The target is a bacterial adenylate kinase.

Target sequence: MRLILLGPPGVGKGTQGRRLSQVQGWALISTGEMLREAGTRGTPLGLEARRRMDAGQLVSDEIMIGLVRERTALDDASKGFVLDGFPRTVPQAEALDALLEERGQRLDAVVSLNAPETELVRRLSDRRECPVCKRAYNRGSSAPKNGAHCDDHPEVELKSRADDAPETVRERLKVYREQTAPLIDYYGRCGRLLEVTGLGEPDAVFRTMQEALAARQQDR

Starting nanobody, numbered sequentially along its chain: QVQLVESGGGSVQAGGSLRLSCAASGSISSLYQMAWFRQAPGKGREGVAVINIFGQHEDAVKGRFTISQDNAKNTLYLQMNSLKPEDTAMYYCAANSWKDLPGPTLRPKLFSYWGQGTQVTVSS

Predicted structure:
């Protein structure tokens, strides 16, 4: 299948994306990773993207969709893929649809993970990370084995991120909803949006998502 | 673990120009957006301009102020042209690491790293 993952901060989008990749064999394509790796394969587009990023210049929609085109053409994406962080706008969504149509392909679903604001605030506020390796911990789902210390760096105390303060998280959620609404409306109108609860344990969320995806495939 | 240090402030006559710089250091690989805010005496902080790692930007002082960045030097700039007395304020560099935002934003509550500020004074 060819999927997009959407969801607010704290919903567990990254965890679910990695599990889809591990269980289904679909390539997980993060725009952050794709941009960081731009130019490493030596393609003209990858080198141009690297140059623009280094100079603080706009990485245009044409460059972004071109990088997605190159990345989704690799062998590890042949069974399917999961996009995380692209598209971010309706023009980018339209460009992705055109790209897939050129290949005789289509987007199978846009999975929108959601949870109540109070739960998202709690999850992010409880998050800690190792300042050395950046591994993230949460008391409810991925607690550290040694109390307040990193599993891989036992002498190192875990720290809160400044961006995870409850007041900051509430404002992040407000802006996320405002900026994402046009994209949600776009995919909702074309019947591709699949709403999935992010509430509950990661395994239960994953099973719910798998069931919803399986039901969508049977209707075809 | 992120430090932001502004420079380039000063006094200038109306119609003049200044270029502000902000040097970023520390755990800067996680930064997603950088911005300029300003605060006049007795007023709240207001957004001036913001730019993200994709080069997308928003500008509140259209036509006169230009935000730019040099990611190789980890430096943010604000080119301020046609300065007016109402531009007199403390100017702050700010940053966040929130990559989940679809685009740039000038909401100060979304910025967790702040510089000490540089004063800009525009005389008539």
């Amino acid at each position: 299948m060819r999927l997009i993952l959407l969801g607010p901060p704290g919903v567990g989008k990254g965890t679910q994306g990695r599990r889809l990749s591990q269980v289904q064999g679909w390539a997980l394509i993060s725009t952050g990773e794709m941009l960081r790796e731009a130019g490493t394969r030596g393609t003209p587009l990858g080198l141009e993207a690297r140059r623009r990023m280094d100079a603080g210049q706009l990485v245009s929609d044409e460059i972004m969709i071109g990088l997605v085109r190159e990345r989704t053409a690799l062998d590890d994406a042949s069974k399917g893929f999961v996009l995380d962080g692209f598209p971010r706008t309706v023009p980018q969504a339209e460009a992705l649809d055109a790209l897939l149509e050129e290949r005789g392909q289509r987007l199978d679903a846009v999975v929108s993970l959601n949870a109540p604001e109070t739960e998202l605030v709690r999850r992010l506020s409880d998050r800690r990370e190792c300042p050395v390796c950046k591994r993230a911990y949460n008391r409810g789902s991925s607690a550290p084995k040694n109390g307040a210390h990193c599993d891989d760096h036992p002498e190192v105390e875990l720290k809160s991120r400044a961006d995870d303060a409850p007041e900051t998280v509430r404002e992040r959620l407000k802006v996320y909803r405002e900026q994402t609404a046009p994209l949600i409306d776009y995919y909702g109108r074309c019947g591709r949006l699949l709403e999935v609860t992010g509430l509950g344990e990661p395994d239960a969320v994953f099973r719910t998502m798998q069931e919803a995806l399986a039901a969508r495939q049977q209707d075809r | 673990q992120v430090q932001l240090v502004e420079s380039g402030g000063g006094s200038v006559q109306a119609g003049g120009s200044l270029r502000l710089s902000c040097a970023a250091s520390g755990s800067i690989s996680s930064l997603y957006q950088m911005a300029w805010f300003r605060q006049a005496p007795g007023k709240g902080r207001e957004g001036v301009a913001v730019i993200n790692i994709f080069g997308q930007h928003e500008d509140a002082v259209k036509g006169r102020f230009t935000i730019s960045q040099d990611n190789a030097k980890n430096t943010l700039y604000l080119q301020m042209n046609s300065l007016k007395p109402e531009d007199t304020a403390m100017y702050y560099c700010a940053a966040n690491s929130w990559k989940d935002l679809p685009g740039p934003t000038l909401r100060p509550k979304l910025f967790s790293y702040w510089g000490q500020g540089t004063q800009v004074t525009v005389s008539s």

All structures and effects on binding described here are computational predictions, not measurements.

## I53S

Problem: The binder's I53, in CDR2, has no steady target contact. A colleague expects I53S to weaken binding. Do the predictions agree?

Solution: No, predicted binding is stronger, and I53S is carried forward. Serine makes no steady contact either, so the contacts do not explain the gain.

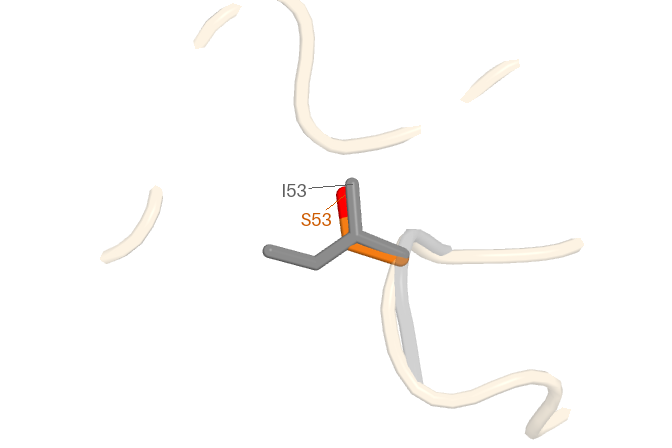
Close-up of I53S, with old side chain gray and new orange; target residues, blue in these close-ups, are too distant to appear. Each close-up shows one of several predicted models, with close polar atoms joined by dashes; some don't hold up in repeat predictions, and the text doesn't count them.

## P102W

Problem: The binder's P102, in CDR3, rests against target Q179. Is the P102W mutant predicted to attach better than the best design so far?

Solution: No, less well. Tryptophan reaches target R88, Y176, Q179 and T180, but the binder shifts, and its F54 and N71 lose hydrogen bonds to the target backbone at V59, M53 and D54. The large ring probably fits only at their expense.

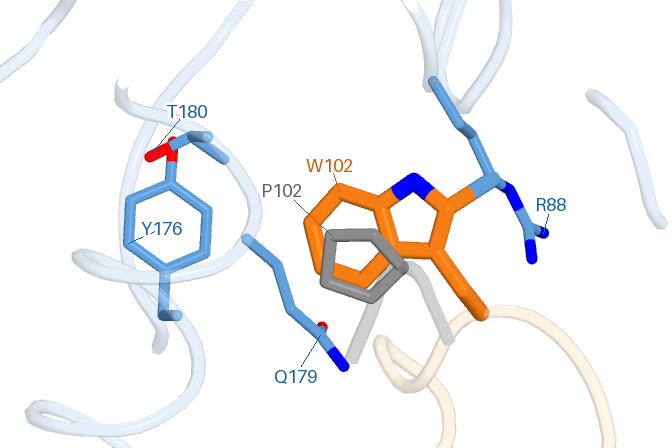
P102W with target R88, Y176, Q179 and T180.

## G55W

Problem: The binder's G55, in CDR2, grazes target G56, Q57 and L58. What does G55W do to predicted affinity?

Solution: It reduces it. Tryptophan lies against target L35, M53, L58 and V59, but binder F54 and N71 lose their backbone bonds to target V59 and D54. Glycine likely allows the close approach those bonds need.

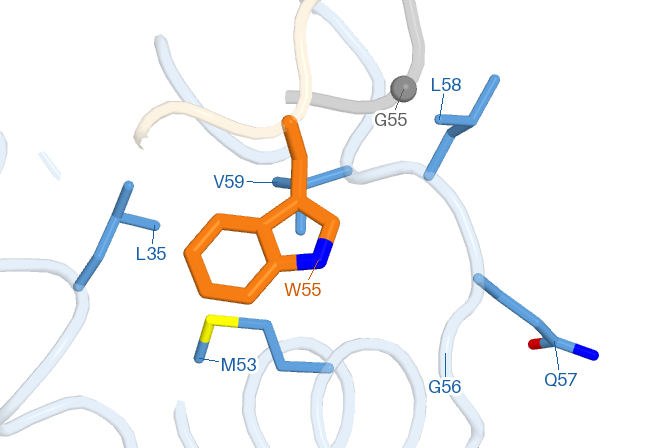
G55W with target L35, M53 and G56 to V59.

## P102S

Problem: Binder P102 still leans on target Q179. Is it true that P102S is predicted to bind more poorly?

Solution: Yes. Serine touches target R88 and hydrogen-bonds to Q179, yet the same backbone bonds from binder F54 and N71 disappear. A small polar residue may hold this loop in place less well than a compact nonpolar one.

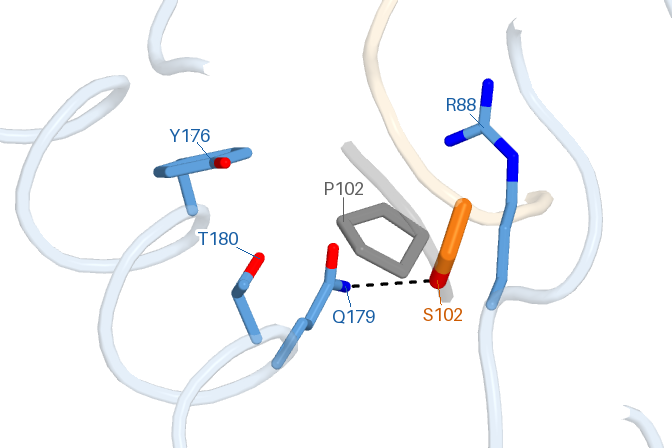
P102S with target R88, Y176, Q179 and T180.

## L101R

Problem: The binder's L101, in CDR3, sits against target V175 and Y176 and makes a backbone hydrogen bond with R88. Does L101R improve predicted attachment?

Solution: No, it is far worse, and the mutant cannot be placed reliably. Arginine probably suits neither the nonpolar patch nor the positive charge of target R88.

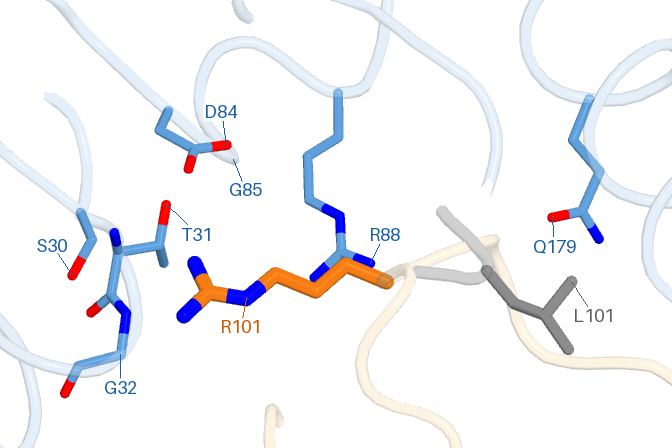
L101R laid onto the earlier design's pose, with target S30 to G32, D84, G85, R88 and Q179.

## Y32R

Problem: The binder's Y32, in CDR1, hydrogen-bonds to target R88. How does Y32R affect predicted affinity?

Solution: It lowers it. Arginine finds no steady contact, and binder K99 and N71 lose backbone bonds to target R88 and D54. A likely cause is that a hydrogen-bond partner for R88 gives way to a repelling charge.

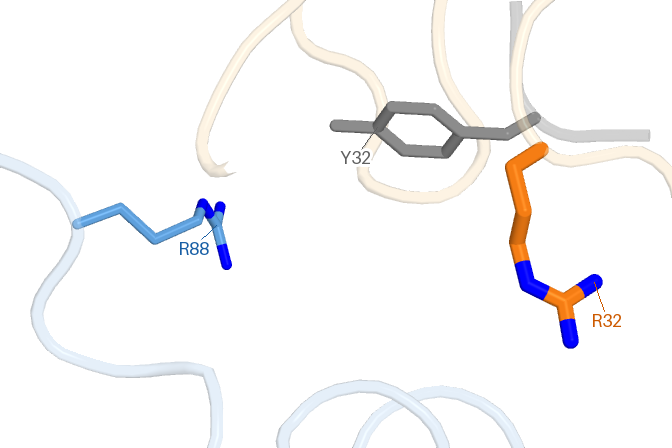
Y32R with target R88.

## W98L

Problem: In the best design so far, W98 of CDR3 contacts target D163, T168 and R172, hydrogen-bonding to D163. Is W98L predicted to bind more poorly?

Solution: No, more strongly, and the substitution is kept. Leucine still touches D163 and R172, although the hydrogen bonds to D163 from this position and from binder S112 vanish. The smaller side chain may fit more easily, but the contacts alone do not explain the gain.

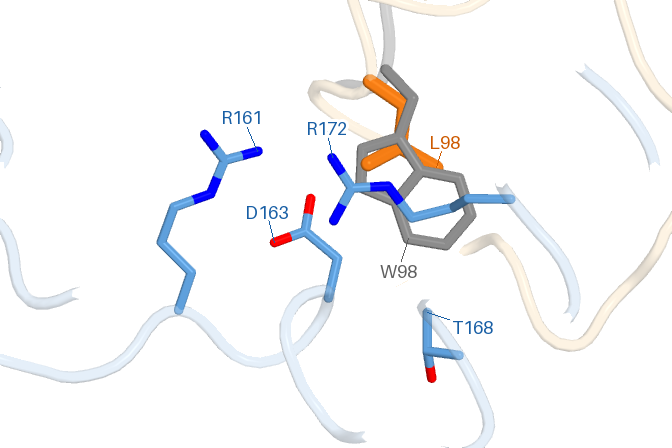
W98L with target R161, D163, T168 and R172.

## P104Y

Problem: The binder's P104, in CDR3, makes a backbone hydrogen bond with target Q179. Is P104Y predicted to attach better?

Solution: No, less well. That bond survives, and binder S97 gains one with target R161, so the contacts leave the decline unexplained. The aromatic ring itself finds no partner.

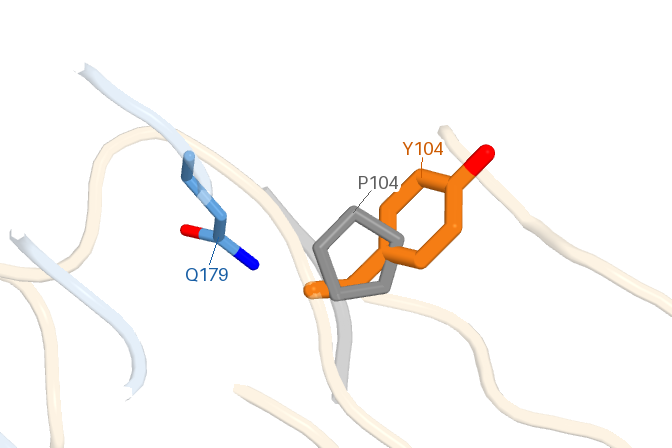
P104Y with target Q179.

## I51L

Problem: The binder's I51, in CDR2, only brushes target G56. What does I51L do to predicted affinity?

Solution: It reduces it sharply. Leucine meets target L58, which hardly accounts for such a loss. Perhaps isoleucine's branching close to the backbone supports the shape of CDR2.

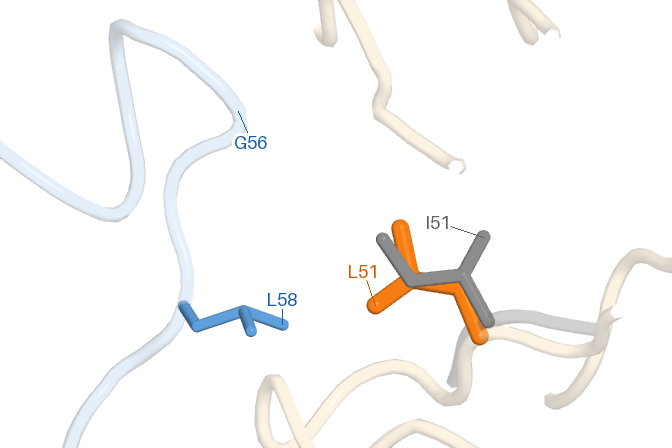
I51L with target G56 and L58.

## P104E

Problem: Binder P104 still contacts target Q179 through a backbone bond. Would a colleague be right to expect poorer binding from P104E?

Solution: No, predicted binding is comparable, and proline stays. Glutamate keeps the bond and forms a salt bridge with target R88. Meanwhile, binder F54 trades target T31 and R88 for G32, R36 and M53, a rearrangement that may offset the bridge.

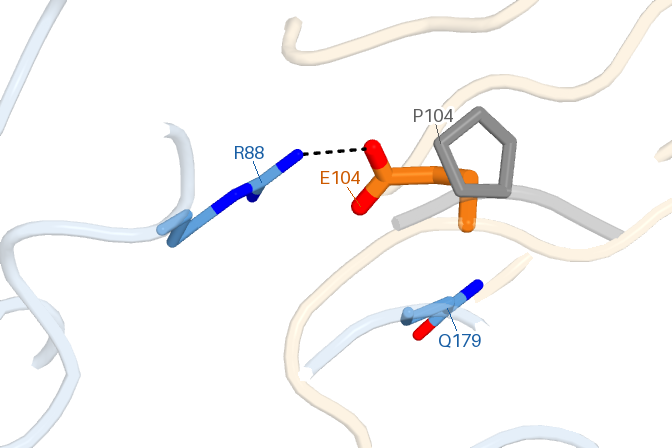
P104E with target R88 and Q179.

## K109L

Problem: The binder's K109, in CDR3, now forms a salt bridge with target E167. Does the K109L mutant attach better in the prediction?

Solution: Yes, and it becomes the best design so far. Leucine settles against target E167, T168 and E171. Even glutamates have nonpolar stems, and covering this helix surface may be worth more than a salt bridge that competes with water.

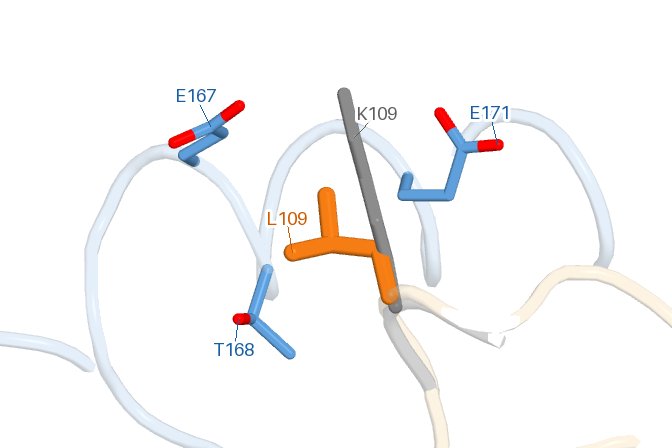
K109L with target E167, T168 and E171.

## L110D

Problem: The binder's L110, in CDR3, nestles against target E171, R172 and V175. What happens to predicted affinity with L110D?

Solution: It falls steeply, and no dependable binding position emerges. Aspartate probably removes the nonpolar cover from V175 while forcing a negative charge beside E171.

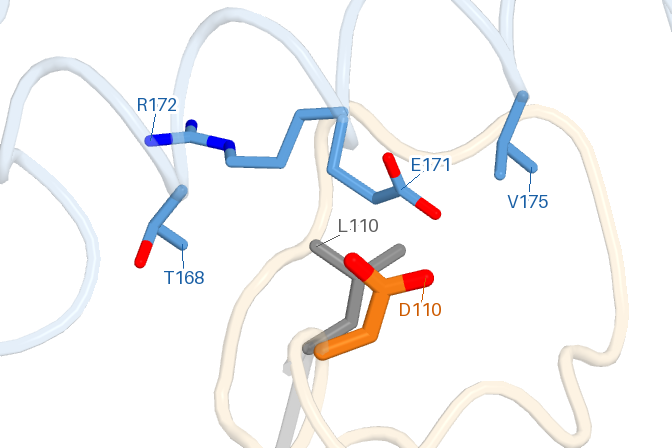
L110D laid onto the earlier design's pose, with target T168, E171, R172 and V175.

## D100E

Problem: The binder's D100, in CDR3, touches target P9 and forms a salt bridge with R172. Is D100E predicted to weaken binding?

Solution: No, it strengthens it, and the substitution is kept. Glutamate retains both contacts and adds target Y176, while binder N71 regains its backbone bond to target D54. A few other CDR3 contacts change. The extra methylene likely lets the charge reach R172 while the chain lies against Y176.

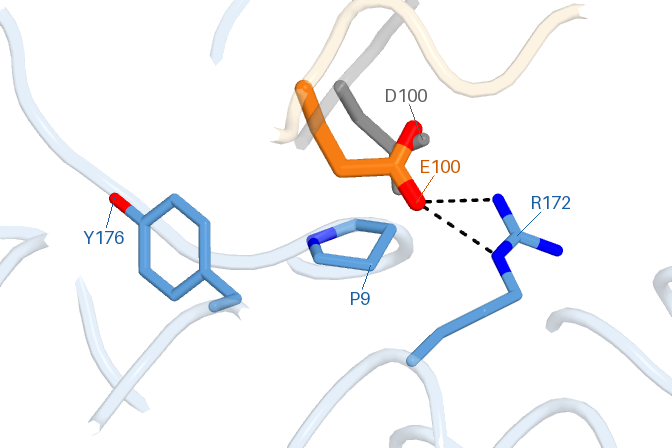
D100E with target P9, R172 and Y176.

## P102L

Problem: Binder P102 now contacts target Q179 and makes a backbone bond with R88. Does P102L give better predicted attachment?

Solution: No, about the same, so proline remains. Leucine lies against target R88, Q179 and T180 and adds a backbone bond with Q179, but binder P104 loses its own, and binder L101 leaves target Y176. The changes seem to cancel. Leucine may be tolerated because it is nonpolar, unlike serine, and smaller than tryptophan.

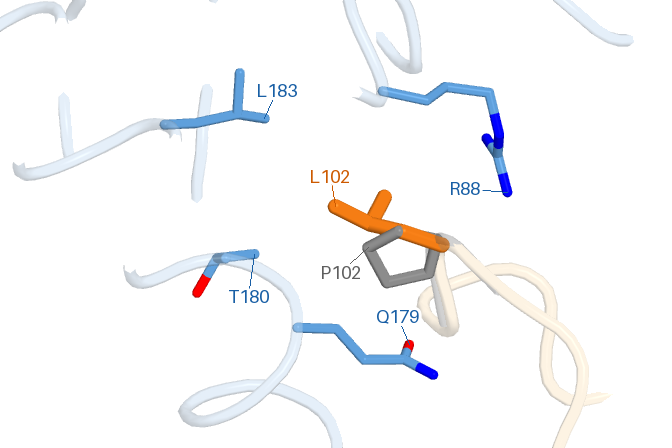
P102L with target R88, Q179, T180 and L183.

## What this target wants

The best design overall carries I53S, W98L, K109L and D100E. It is predicted to bind far better than the starting nanobody, with a confidently modelled interface.

Final sequence: QVQLVESGGGSVQAGGSLRLSCAASGSISSLYQMAWFRQAPGKGREGVAVINSFGQHEDAVKGRFTISQDNAKNTLYLQMNSLKPEDTAMYYCAANSLKELPGPTLRPLLFSYWGQGTQVTVSS

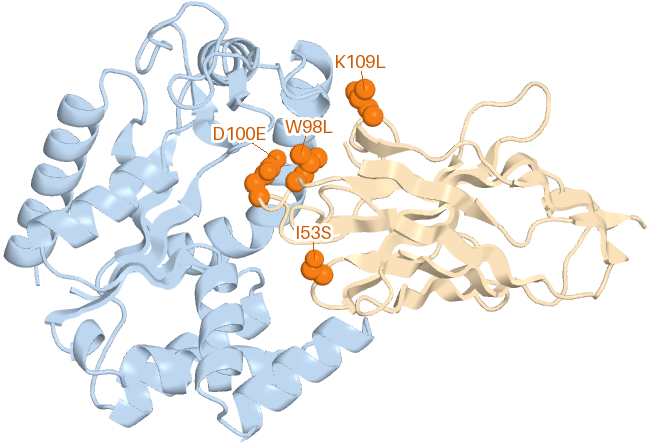
The final complex, with the target pale blue, the binder pale orange and the substituted side chains as orange spheres.

CDR3 carries much of the interface. The predictions favor leucines at binder positions 98, 101, 109 and 110, against target D163 and the helical stretch from E167 to Y176. Charges pair alongside them: binder E100 with target R172, and binder R107 with target E171 and E178. Binder residues 101 to 104 make backbone bonds with target R88 and Q179, and position 102 suits proline or leucine.

Elsewhere, binder Y32 hydrogen-bonds to target R88, while binder F54 and N71 grip the target backbone at V59, M53 and D54. The predictions also favor binder I51, S53 and G55. They argue against arginine at binder positions 32 and 101, aspartate at 110, and large aromatic rings at 55, 102 and 104, and against new contacts that cost existing backbone hydrogen bonds.